A tyrosine on a helix of this bacterial NAD(P)-dependent dehydrogenase marked the site where a 63-residue minibinder met its target. The binder had three helices, and it reached the tyrosine with the end of the second and the loop that followed. All structures and binding outcomes here were computed, and none was measured.

Target sequence: MHGSGAMRLKYKVALVTGAGRGLGHAIAGQFAREGAHVFCCDVDESAAWACAEQILAEGGSAAAIAIDVADRAAIPAMAAQALAEQGQVDIVCNNAGVLDDFRPAADTDDALWDRVLAINLTAPFLISRAFIPSMLENGGGTFVNLASMAGLIAQAGGTAYTVSKHGVIGLTRQISADYGQRGIRANAICPGSIDTAMSRDFLKDAPEVQAIVDSVPAGRMGRPEEIAELATYLASDSSGFIHGAAMVIDGGWTIR

Starting binder: MKTDEEKSQETLEYLRRRVEEHGSPSPVYRFLLGFLANADDMDEEEQERLAKVLRKLLKEMRK

Each candidate made one swap in the incumbent, the best design so far. The first was A39Q, in the loop after helix 2, where Ala39 only grazed the target's Arg21 and Met198. Judged against the incumbent, it improved predicted binding and was carried forward. Gln39 lay against target Thr196 and Met198, hydrogen-bonding to Thr196 and the Ile194 backbone, while binder Leu36 gained a backbone hydrogen bond with Ile194. The longer side chain probably reached polar partners that alanine could not.

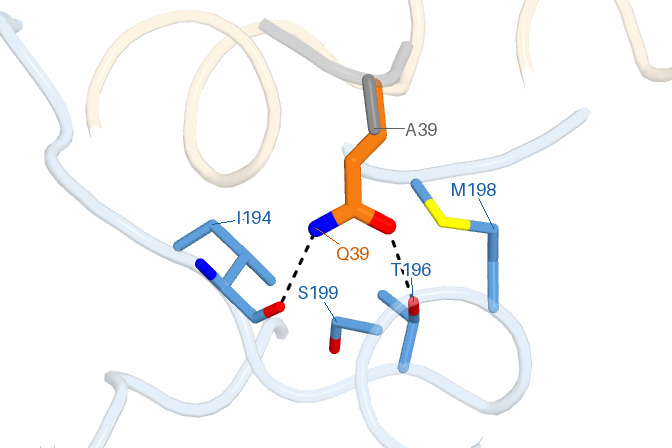
A39Q is shown with the old side chain gray, the new one orange, and target Ile194, Thr196, Met198 and Ser199 blue. These views use one predicted model apiece and draw its polar contacts as dashes; the text follows the consensus of the predictions, so the two can differ.

D41S changed the same loop, where Asp41 nestled against target Gly97, Val98, Leu99 and Tyr161, hydrogen-bonding to the tyrosine and, backbone to backbone, to Leu99. The prediction classed it as sharply affinity-lowering. Serine touched only Val98 and Leu99 and lost the hydrogen bonds, apparently too short to anchor the loop.

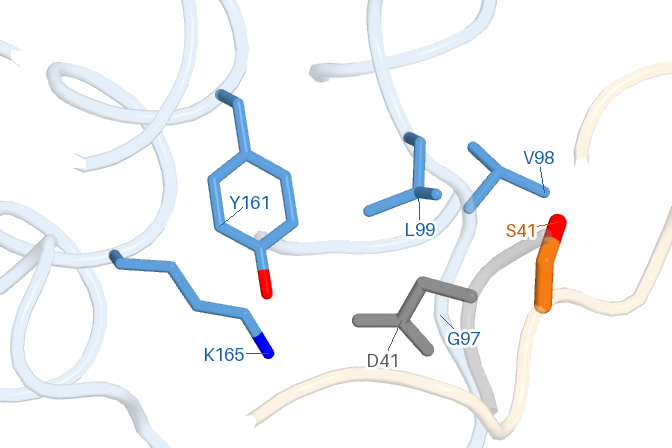
D41S is shown with target Gly97, Val98, Leu99, Tyr161 and Lys165.

D41L replaced that Tyr161-bonded aspartate with a nonpolar residue of similar shape. It was predicted to weaken binding greatly. Leucine still touched target Gly97, Val98 and Tyr161, but the hydrogen bonds vanished, as did some packing along helix 2. Filling the space seemed a poor substitute for the carboxylate.

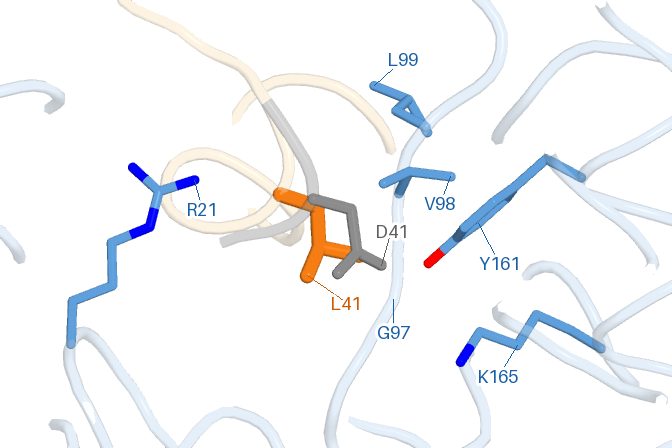
D41L appears among target Gly97, Val98, Leu99 and Tyr161.

K7F altered a helix 1 lysine that brushed target Asp101 and Arg103. The model suggested lower affinity than before. The ring settled against both residues, but binder Leu32 lost target Phe202 and binder Leu36 lost target Ser199. Aromatic packing on a charged patch may not have repaid those losses.

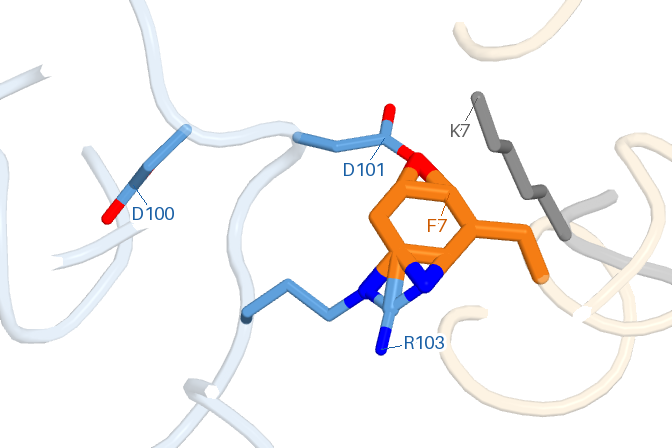
K7F is drawn beside target Asp100, Asp101 and Arg103.

R62E reversed a charge near the binder's C-terminus, where Arg62 formed a salt bridge with target Glu208. When assessed computationally, it performed about like the incumbent. Glu62 now sat near a like charge, while binder Leu32 traded target Phe202 for Ile212 and Trp253. Either the bridge mattered little or shifts elsewhere compensated.

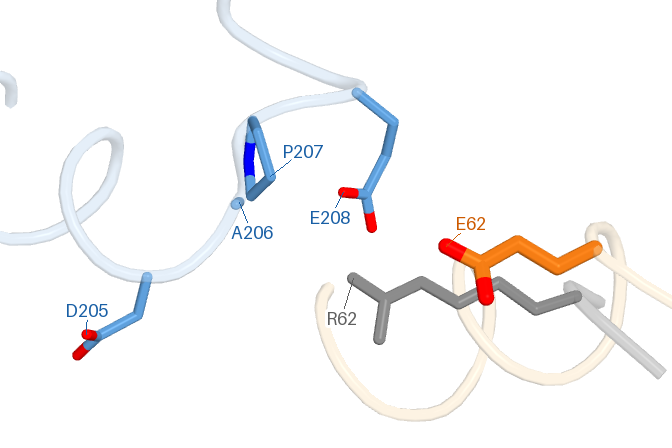
R62E is shown near target Asp205, Pro207 and Glu208.

F31M replaced a helix 2 ring that rested on target Phe102. The computed verdict was probably a better binder, and it became the incumbent. Met31 kept that contact and added a backbone hydrogen bond with target Gln155. Binder Thr11, Arg17 and Leu33 also gained polar links to target Asp101, Asp107 and Ser193, respectively. A flexible side chain may have let both helices seat more closely.

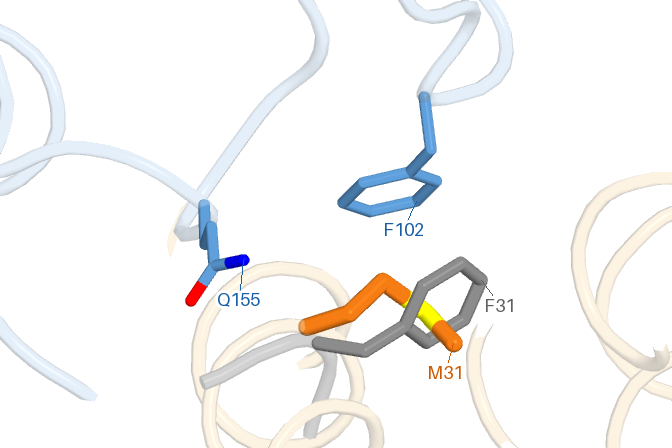
F31M appears with target Phe102 and Gln155.

E46Q neutralized a helix 3 glutamate that had no lasting contact with the target. Compared with the incumbent, it diminished predicted binding. Gln46 hydrogen-bonded to target Asp101 and the Leu99 backbone, while binder Thr11 lost its own bond to Asp101. Competition for that aspartate was one possible cause.

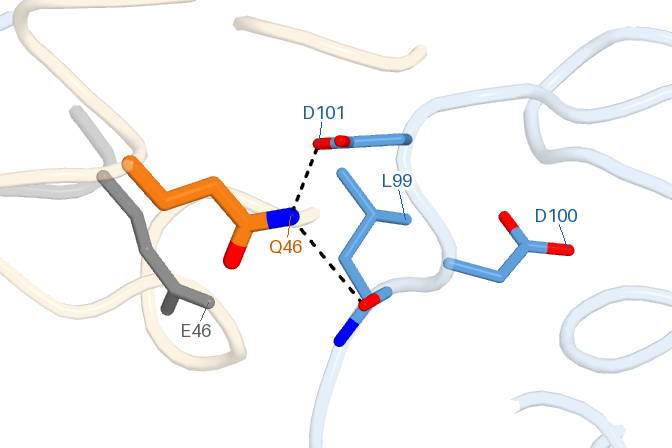
E46Q is drawn with target Leu99, Asp100 and Asp101.

E45A trimmed the neighboring glutamate, which also lacked a consistent partner on the target. The swap was modelled as affinity-preserving. Alanine found no partner either, as one might expect outside the interface.

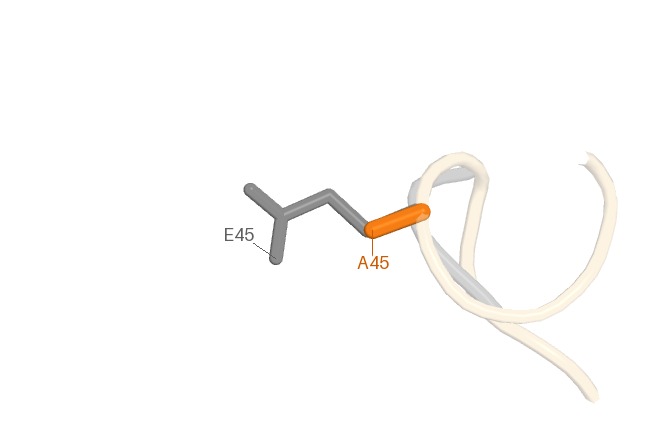
E45A is shown with no target residue near enough to draw.

R55K changed a helix 3 arginine that lay against target Phe202 and formed a salt bridge with Asp201. It left predicted binding essentially unchanged. Lysine kept the Phe202 contact and paired with target Asp205 instead, apparently an even trade.

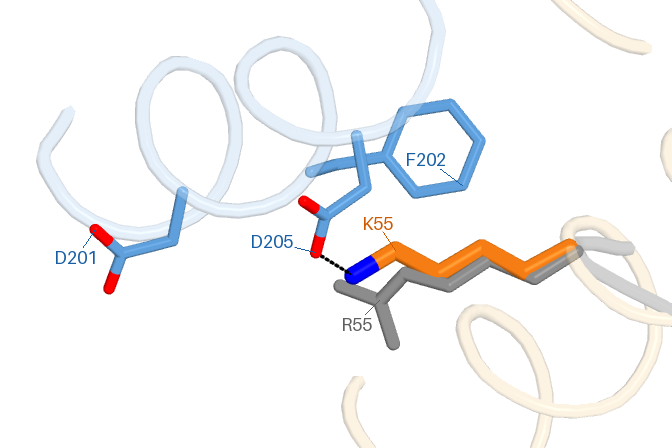
R55K appears beside target Asp201, Phe202 and Asp205.

L33M altered helix 2, where Leu33 touched target Ile212 and Trp253 and hydrogen-bonded through its backbone to Ser193. The model put affinity about where it had been. Methionine kept the packing and added target Val213 but lost the hydrogen bond, changes that may have cancelled out.

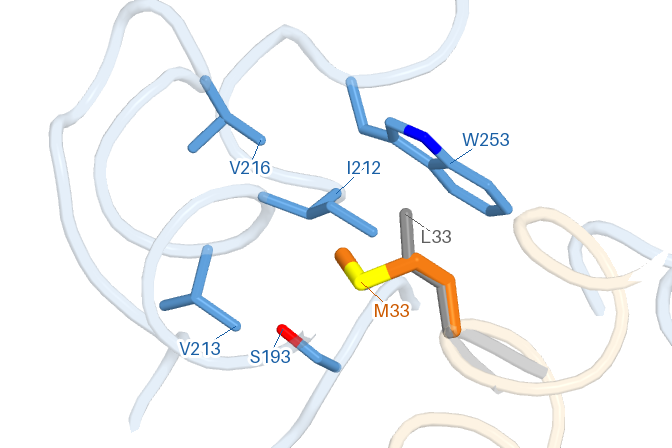
L33M is shown with target Ser193, Ile212, Val213 and Trp253.

M42A shortened a loop residue that leaned on target Leu99 and made a backbone hydrogen bond to Arg21. In the calculation, this candidate underperformed the incumbent. Alanine still touched Leu99, but the Arg21 bond disappeared, and binder Leu50 lost target Phe102. Methionine's bulk probably helped position the loop.

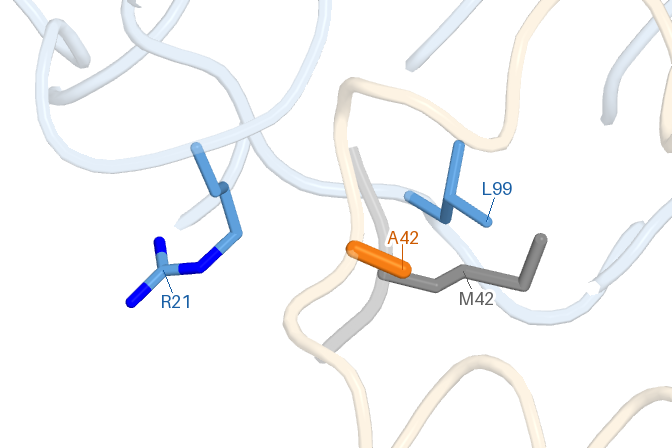
M42A is drawn with target Arg21 and Leu99.

A51L enlarged a helix 3 alanine that sat against target Phe202. By prediction, it was probably a far worse binder. Leucine reached target Met198 as well, but binder Arg30 lost its hold on target Ile153 and Ala154, and binder Thr11 lost its bond to Asp101. The added bulk may have wedged the binder out of position.

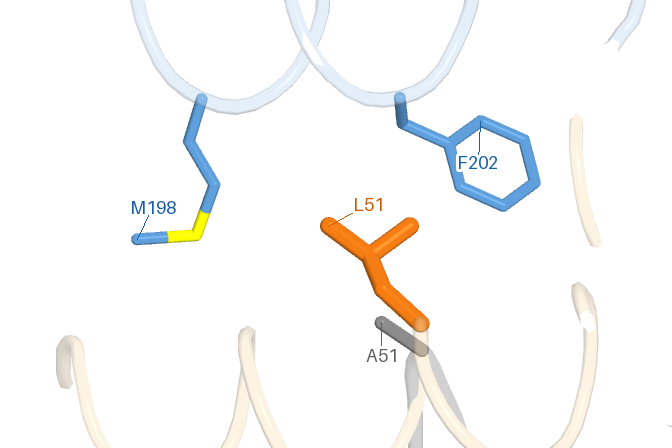
A51L appears next to target Met198 and Phe202.

N38R came at the end of helix 2, where Asn38 hydrogen-bonded to target Ser148, Tyr161 and the Ala156 backbone. Set against the incumbent, it reduced expected binding. Arginine exchanged that network for bonds to target Asn95 and the Ala147 backbone, plus packing against Leu23 and Pro191. The lost network and a positive charge near target Lys165 likely outweighed those gains.

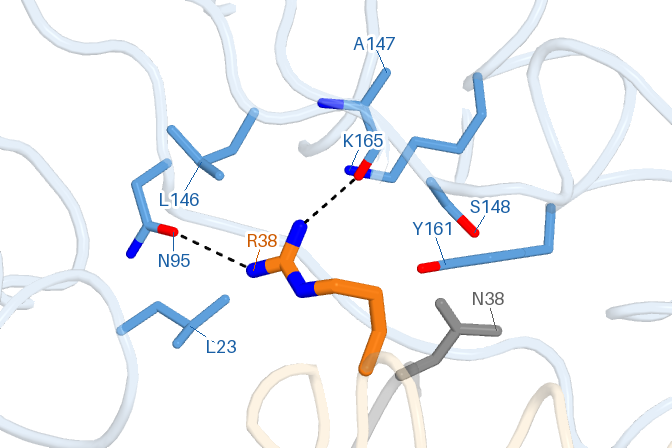
N38R is shown among target Asn95, Ala147, Ser148, Tyr161 and Lys165.

A37T put a branched side chain where helix 2 met target Gly192. This variant was computed to be affinity-lowering. Threonine added target Met149, but binder Thr11, Arg17 and Arg30 each lost an interaction, suggesting that extra volume here nudged the whole binder.

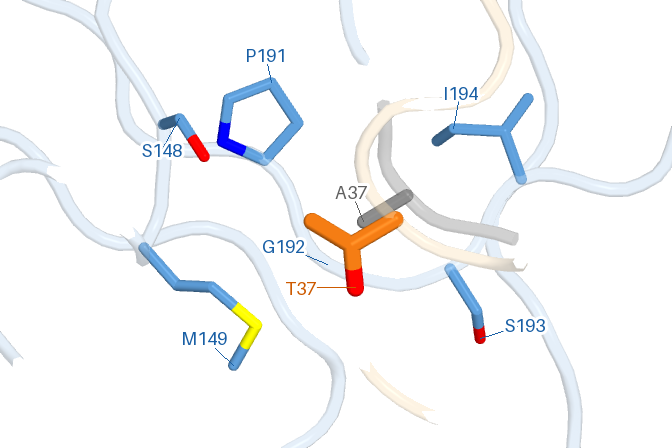
A37T is drawn with target Met149, Pro191, Gly192 and Ser193.

R62A removed the side chain that paired the binder's tail with target Glu208. It weakened modelled binding. Alanine made no lasting contact, and binder Arg55 lost its salt bridge to target Asp201. Since glutamate had been tolerated here, a long polar side chain may have mattered more than positive charge, though the contacts did not settle this.

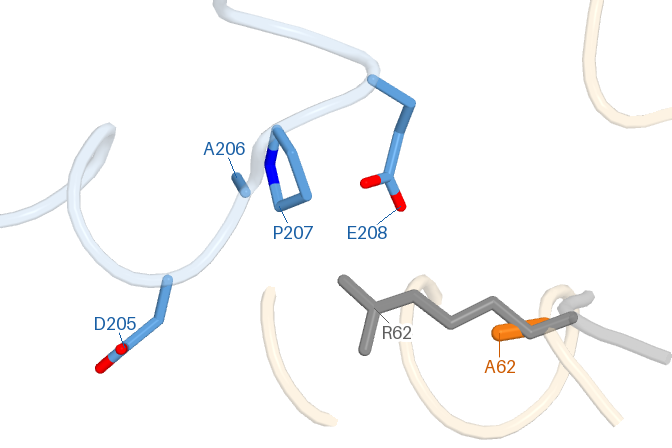
R62A appears near target Asp205, Pro207 and Glu208.

F35A removed a helix 2 ring that touched target Phe102, Met198 and Phe202. The model suggested far lower affinity than before. Alanine reached only Phe102, probably leaving a hollow where the ring had joined separate hydrophobic parts of the site.

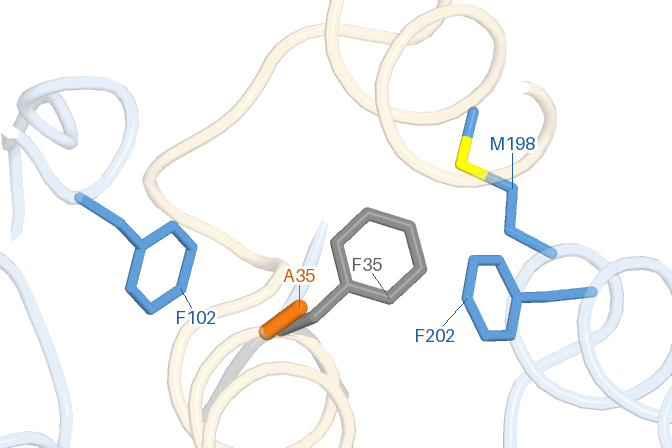
F35A is shown with target Phe102, Met198 and Phe202.

L36M changed the next residue, which fitted against target Ser193 and Ser199 and shared a backbone hydrogen bond with Ile194. Its predicted performance fell below the incumbent's. Methionine kept that bond and traded Ser193 for target Leu203, while binder Met31 lost its backbone bond to target Gln155. Leucine's branched shape may have seated the helix better.

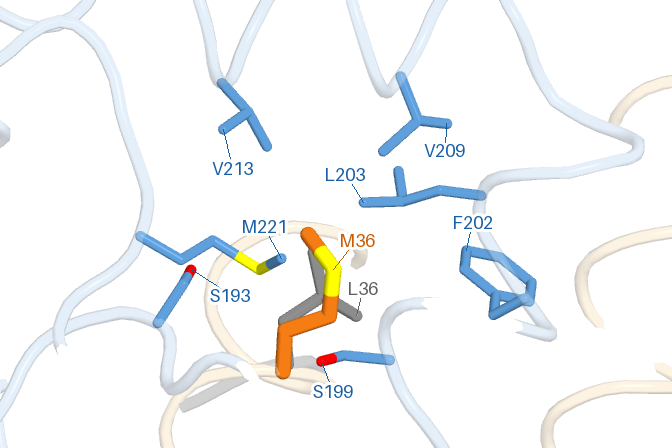
L36M is drawn among target Ser193, Ser199, Phe202 and Leu203.

L33I moved the branch point of the leucine that touched target Ile212 and Trp253. The prediction pointed to a probably neutral change. Isoleucine kept both contacts and added target Met149, though the backbone bond to Ser193 went. This hydrophobic patch seemed to accept several shapes of similar size.

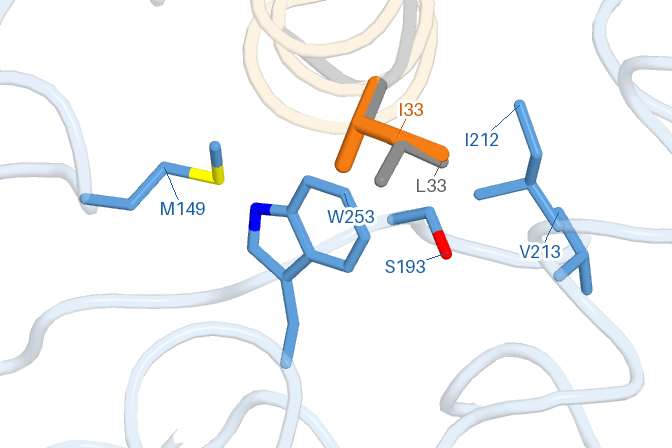
L33I appears with target Met149, Ser193, Ile212 and Trp253.

The best design overall carried A39Q and F31M. It was predicted to bind far better than the start, with a confidently modelled interface.

Final binder: MKTDEEKSQETLEYLRRRVEEHGSPSPVYRMLLGFLANQDDMDEEEQERLAKVLRKLLKEMRK

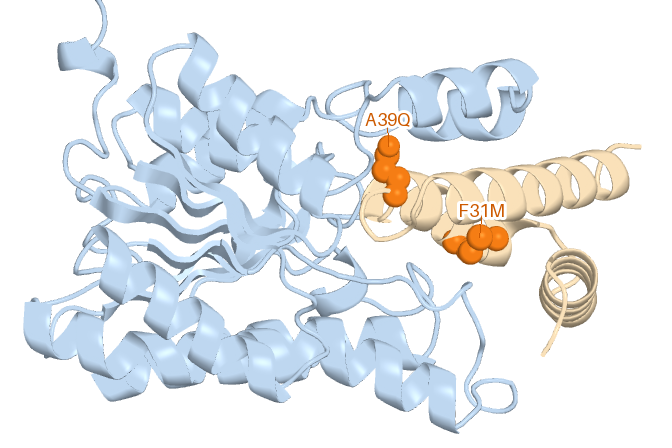
The final complex is shown with the target pale blue, the binder pale orange, and the side chains from A39Q and F31M as orange spheres.

The predictions favored an interface carried by helix 2 and the following loop. Its polar core called for Asn38 and Asp41 to engage target Tyr161, and Gln39 to reach target Ile194 and Thr196. Around these, the preferred binder side chains were an aromatic Phe35 among the target's hydrophobic residues, a flexible Met31, a branched Leu36 and a long Met42. Positions 37 and 51 fared better as alanine than with the larger residues tried.

There was more latitude elsewhere: binder position 33 accepted leucine, isoleucine or methionine, 55 arginine or lysine, 45 glutamate or alanine, and 62 arginine or glutamate, though not alanine. The predictions argued against phenylalanine at 7, glutamine at 46 and arginine at 38, and most strongly against replacing Asp41, hollowing out Phe35 or crowding target Phe202 from position 51.